# A helical minibinder against a TOG domain-containing protein

The target is a TOG domain-containing protein from amniotes, and the sequence used may be just one domain of it.

Target sequence: GALGALGWVYAIREAATSNLRKLVERFGQDWAQGTIVPKVLAMATDPNYLHRMTTLFCINVLSEVCGQEITTKQMLPTVLRMAADAVANVRFNVAKSLQRIGPILDSRWGDVTPLWGQP

The site is a largely helical surface that mixes aliphatic and aromatic side chains with some polar and charged ones. The binder has 94 residues and lays two long helices across it.

Starting binder sequence: MSKELKKLEKKMAKLDRKLDKEIAPLKKKHIKVQKKYDKKFAKAIGDVDLYLEVLTEKLAKNGEIESQFLKIIKKYMKKMDKVEKKMAKAKAKE

The two are predicted to dock like this:
């Protein structure tokens, strides 16, 4: 039925998540921060939009396993710059990445960003 | 239940079966593609640049398959919405 078919769409969207998560689990967060994160972020400006899409996918997965500091300091600025990407599908996926990163940043934003009276 | 409502329910069930029939080959394709990429990832485990290239290939292929799924799902959801509206009208007359 329609619900079953939508379940397959979600499975397809998430099919590569385990590949990257297992890689980080095998080699550790310190390795990922020094090796894979810089390479992923460098792809954000690649002329091939498929590499730029891969950047967003990787950021979504890595933000869950690398924690709040690297997510805020390195990944989030990269995602925000990609909001102006020439390719619509990249811009769409920026919005999806911000939705996934938001819960990770929640308490941090409350501490450092007063809501009213902001200059 | 009215004669009209029973007819509309049968039409809804028929649409559901047609949807399942149309997506069955795509399910098989997805499974086959995942097995292909499992082998490629195993060969790439010690090479981060190759791993990211294989990941890019898999993501692109998965996107193509997802687009094909969504096209079929949207087609049948539109047809099902029309039947649901008719069922609501028939139900309101009861």

Nothing here is measured in a lab: the structures and the effect of each change are computed predictions. Each step modifies the best design so far and is compared with it.

## The target's N-terminus

Step 1 is M80E, on the binder's second helix, where Met80 has no consistent contact with the target. The change is predicted to stabilize the complex and is carried forward. Glu80 lies against the target's Gly1 and Ala2 and hydrogen-bonds to the Ala2 backbone, while binder Ile73 and Met77 also reach Ala2. A carboxylate suits the exposed backbone NH groups at the start of a helix, which probably explains the gain.

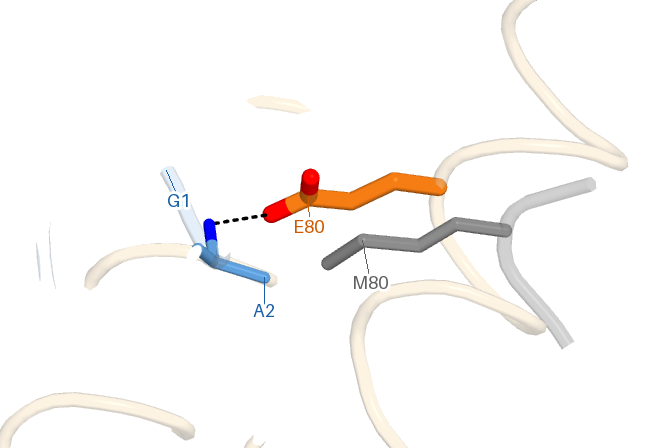
M80E beside target Gly1 and Ala2, with the old side chain in gray, the new one in orange and target residues in blue. In every panel, a dashed line is a polar contact in that particular model; the description keeps to bonds found in a majority of the models.

## Along the target's first helix

Step 2, N62L, replaces a second-helix asparagine that touches the target's Ile12. The calculation disfavors it, so Asn62 stays. Leucine reaches both Ile12 and Ala16, but binder His30 loses target Trp8, and binder Lys58 no longer rests against Ala15 and Ala16. In this setting, the disturbance to its neighbors may outweigh what leucine adds.

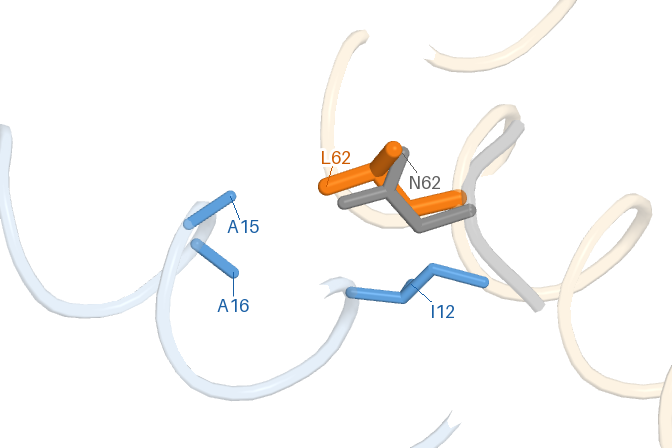
N62L with target Ile12, Ala15 and Ala16.

In step 3, K58S shortens a lysine that lies along the target's Ala15 and Ala16 and hydrogen-bonds to Asn19 and the Ala15 backbone. This design is predicted to bind more weakly and is set aside. Ser58 makes no lasting contact, and binder His30 again loses Trp8. Serine is probably too short to fill the space, and it supports a helix less well.

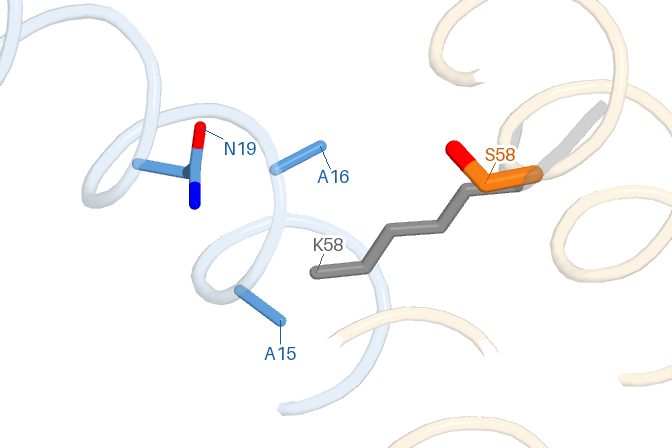
K58S with target Ala15, Ala16 and Asn19.

Step 4 tries H30L on the binder's first helix, where the histidine rests against target Trp8 and Ile12. The change is predicted to be harmful and is dropped. Leu30 keeps both partners, although binder Lys58 loosens against Ala15 and Met77 leaves target Leu3. Hydrophobicity alone seems insufficient here, and a flat ring may fit beside the tryptophan better than a branched chain.

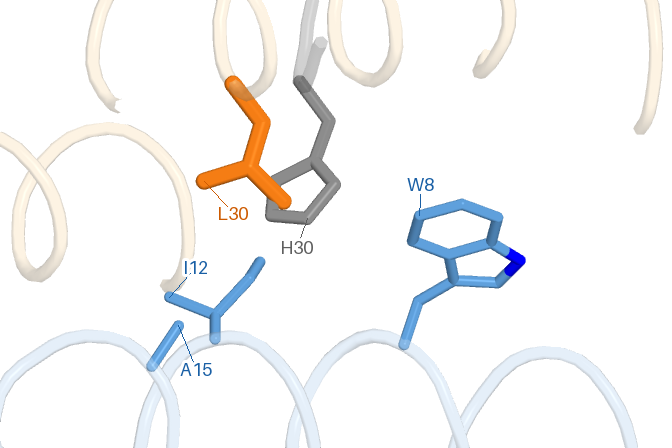
H30L with target Trp8, Ile12 and Ala15.

Step 5 combines Q34M/I45V. Binder Gln34, on the first helix, only grazes target Ala15, and Ile45, in the loop between the helices, touches target Phe27. Together the changes are predicted to diminish binding, and neither is kept. Met34 finds no stable partner, Val45 still meets Phe27, and binder Tyr51 shifts its contacts from Asn19 toward Leu20. The cost cannot be assigned to either change alone.

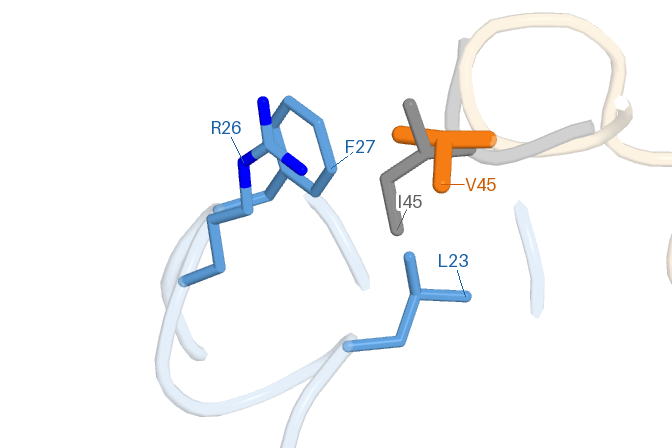
I45V with target Leu23, Arg26 and Phe27.

Step 6, F41S, removes a first-helix ring that lies against the target's Asn19. It is predicted to destabilize the complex severely, so Phe41 stays. Serine hardly reaches Asn19, and binder Tyr51 loses both its side-chain contact and its backbone hydrogen bond with that residue. A new hydrogen bond from binder Asp38 to Asn19 does not compensate. The phenylalanine likely braces this end of the binder as well as covering the target.

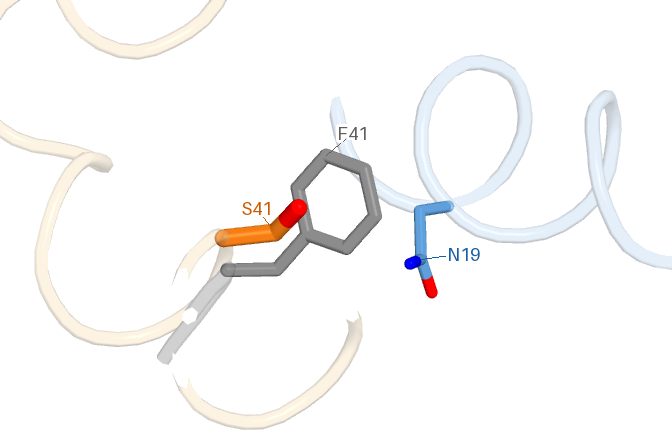
F41S with target Asn19.

Step 7 makes Q34Y, again at the glutamine that brushes target Ala15. The calculation disfavors the tyrosine, and it is not retained. Tyr34 does settle against Ala15, but binder Lys58 loses its side-chain contact there and Met77 loses Leu3. The new contact may simply displace an existing one.

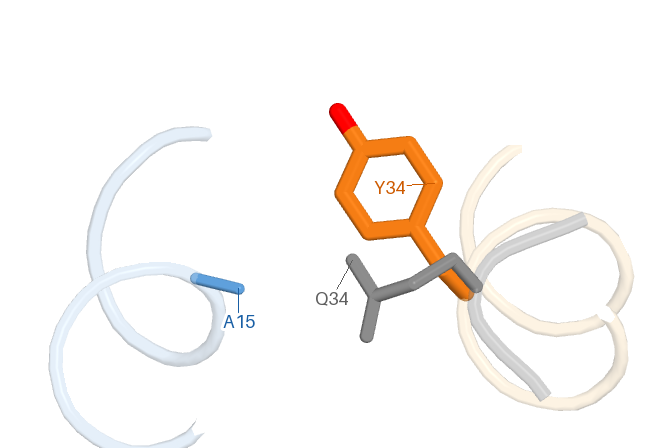
Q34Y with target Ala15.

Step 8 is K58L, at the lysine that spans target Ala15, Ala16 and Asn19. The change is predicted to be harmless but no improvement, so the best design so far keeps Lys58. Leucine only skims Ala16, while binder Tyr51 rearranges around Asn19 and reaches Leu20. The lysine's hydrogen bonds therefore look dispensable. Set beside serine, this suggests that bulk or helix-forming tendency matters more than charge.

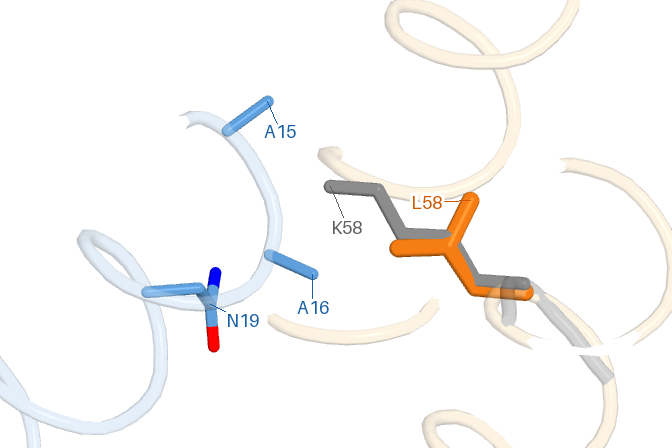
K58L with target Ala15, Ala16 and Asn19.

## The middle of the site and its flanks

Step 9 pairs L59A/E80Q on the second helix. Binder Leu59 sits among target Ala16, Thr54 and Phe57, and Glu80 holds the target's N-terminus. The pair is predicted to be very harmful and is discarded. The binder can no longer be placed reliably, so there are no new contacts to interpret. A cavity at position 59 and the lost charge at 80 are both plausible causes, and this step cannot separate them.

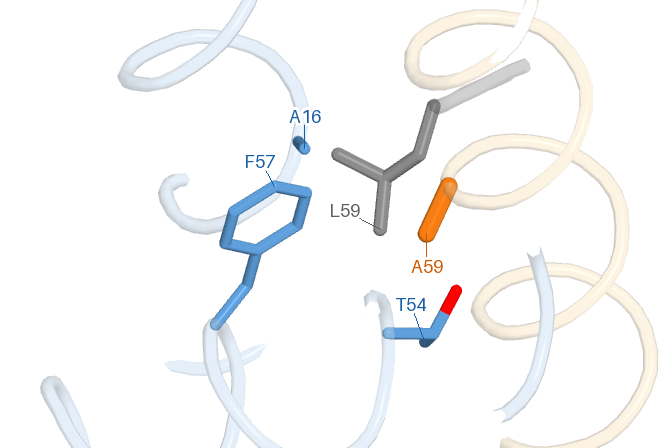
L59A with target Ala16, Thr54 and Phe57.

Step 10, E66R, reverses the charge of a second-helix glutamate that touches target Val9 and forms a salt bridge with Arg13. Binding is predicted to weaken, and Glu66 stays. The arginine lies against Val9 and Ile12, but the salt bridge is gone. Putting a positive charge near Arg13 probably replaces attraction with repulsion.

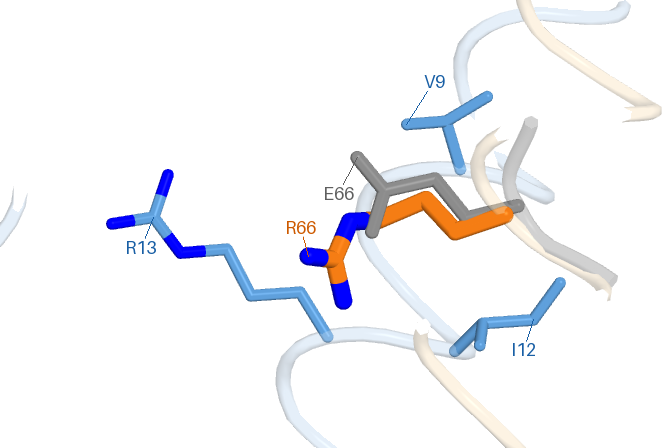
E66R with target Val9, Ile12 and Arg13.

Step 11 brings H30F/Y51F. Binder His30 contacts target Trp8 and Ile12, while Tyr51, on the second helix, touches Asn19 and Leu23 and hydrogen-bonds to the Asn19 backbone. This design is predicted to bind more tightly and becomes the best design so far. Phe30 keeps its partners and adds Ala15, and Phe51 gives up the hydrogen bond but gains Leu20. Both rings plausibly suit their largely nonpolar surroundings, though neither can be credited alone.

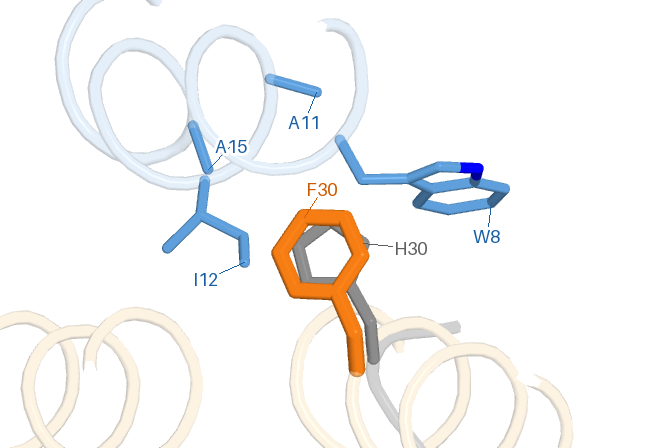
H30F with target Trp8, Ala11, Ile12 and Ala15.

## The binder's first helix

Step 12 tests E9F, early in the first helix, where the glutamate has no regular contact with the target. The calculation is indifferent to it, and Glu9 is retained. Phe9 finds no partner either, so this position probably lies too far from the target for a large ring to help.

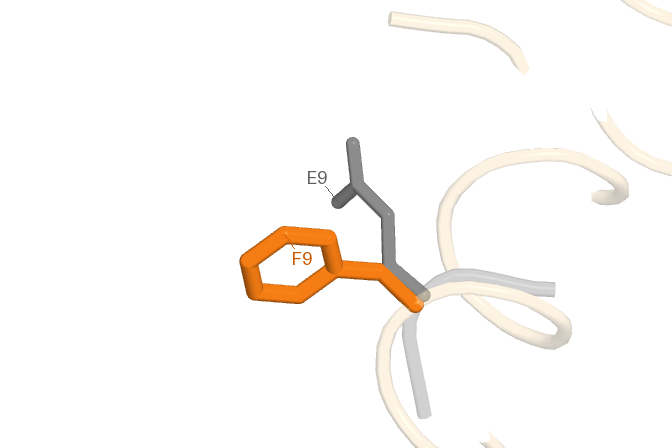
E9F, with no target residue close enough to be drawn.

## Around the target's Ile12 and Ala16

Step 13 returns to N62L, now in a binder carrying Phe30 and Phe51, with Asn62 still touching target Ile12. This time the change is predicted to boost binding, and it is carried forward. Leu62 covers Ile12, Ala15 and Ala16, although binder Leu55 withdraws from Thr54 and Phe57. Unlike His30 in step 2, Phe30 holds on to Trp8, so leucine may now complete a nonpolar cluster around Ile12. The same substitution can fare differently as the rest of the binder changes.

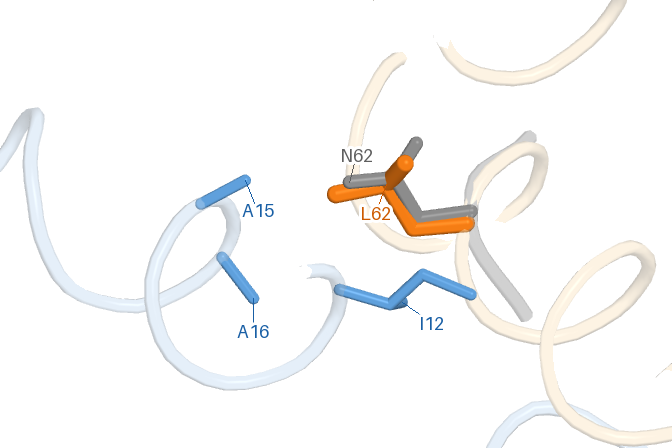
N62L in the updated binder, with target Ile12, Ala15 and Ala16.

Step 14 is L59E, at the leucine now nestled among target Ala16, Thr54, Phe57 and Trp116. It is predicted to destabilize the complex, and Leu59 stays. Glutamate keeps Ala16 and Phe57 but loses the others, and binder Leu62 pulls away from Ala15 and Ala16. Burying a carboxylate in this mostly hydrophobic pocket is the likely cost.

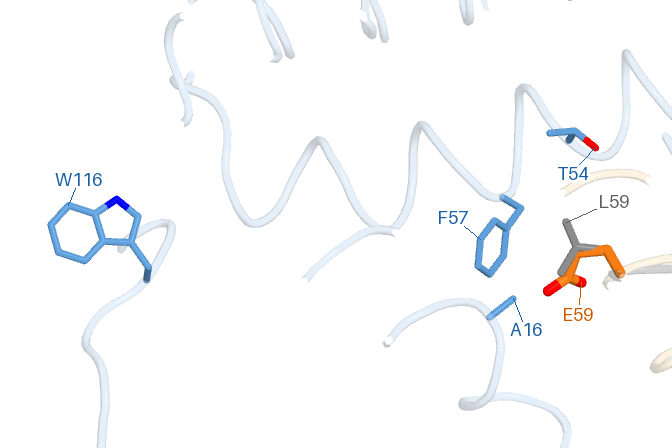
L59E with target Ala16, Thr54, Phe57 and Trp116.

Step 15 combines M1P/F30H. Met1, at the binder's tip, makes no sustained target contact, whereas Phe30 covers Trp8, Ala11, Ile12 and Ala15. The calculation strongly disfavors the pair, and both are dropped. Pro1 remains out of contact, His30 retains only Ile12, and binder Leu62 loses Ala16. This points toward position 30 and fits the proposed nonpolar cluster, though a contribution from the proline is not excluded.

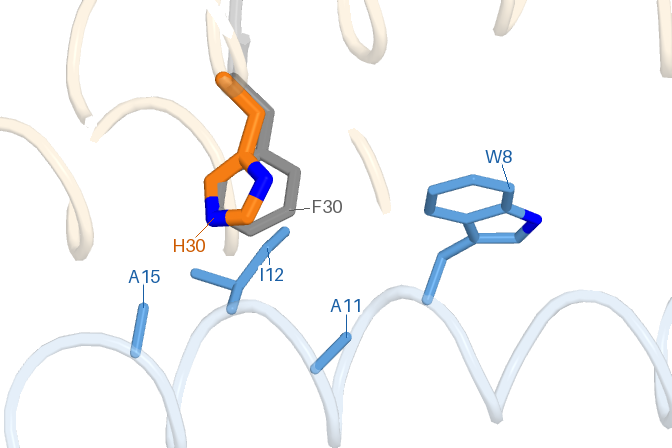
F30H with target Trp8, Ala11, Ile12 and Ala15.

## The two ends of the interface

Step 16 makes F41A/E80P. Binder Phe41 lies against target Asn19, and Glu80 touches Gly1 and hydrogen-bonds to the Ala2 backbone. The pair is predicted to diminish binding sharply and is not kept. Ala41 still touches Asn19, but Pro80 loses hold of the target and binder Ile73 leaves Ala2. Proline removes the carboxylate and may distort the helix, while alanine, like serine earlier, lacks the ring's bulk. Either or both could be responsible.

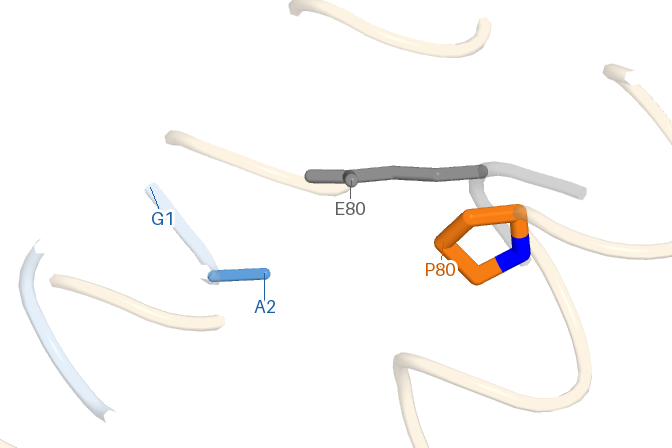
E80P with target Gly1 and Ala2.

## What the target wants from a binder

The best design overall comes from step 13 and carries H30F/Y51F/N62L/M80E. The calculation favors it by a wide margin over the start, and its interface is predicted with confidence.

Final binder sequence: MSKELKKLEKKMAKLDRKLDKEIAPLKKKFIKVQKKYDKKFAKAIGDVDLFLEVLTEKLAKLGEIESQFLKIIKKYMKKEDKVEKKMAKAKAKE

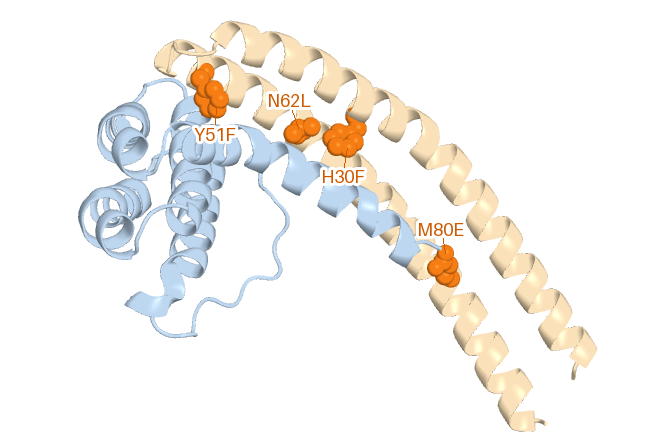
The final complex, with the target in pale blue, the binder in pale orange and the side chains that differ from the start as orange spheres.

The predictions favor nonpolar cover along the target's first helix: binder Phe30 over Trp8 and Ile12, Leu62 over Ile12, Ala15 and Ala16, and Leu59 in the pocket by Phe57. Leu62 helps only in the design that already has Phe30 and Phe51, a pair whose separate contributions remain unresolved. Near target Asn19, a bulky Phe41 is favored, with Phe51 alongside reaching Leu20 and Leu23, and position 58 accepts lysine or leucine.

Acidic side chains are favored where the target offers a partner, with Glu66 beside Arg13 and Glu80 at the N-terminal backbone. Binder Asp49 also pairs with target Lys39, though it is never varied.

The calculations argue against serine at binder positions 41 or 58, leucine at 30, tyrosine at 34, glutamate at 59 and arginine at 66. Added hydrophobic bulk is predicted to pay only where it meets the target and fits with its neighbors.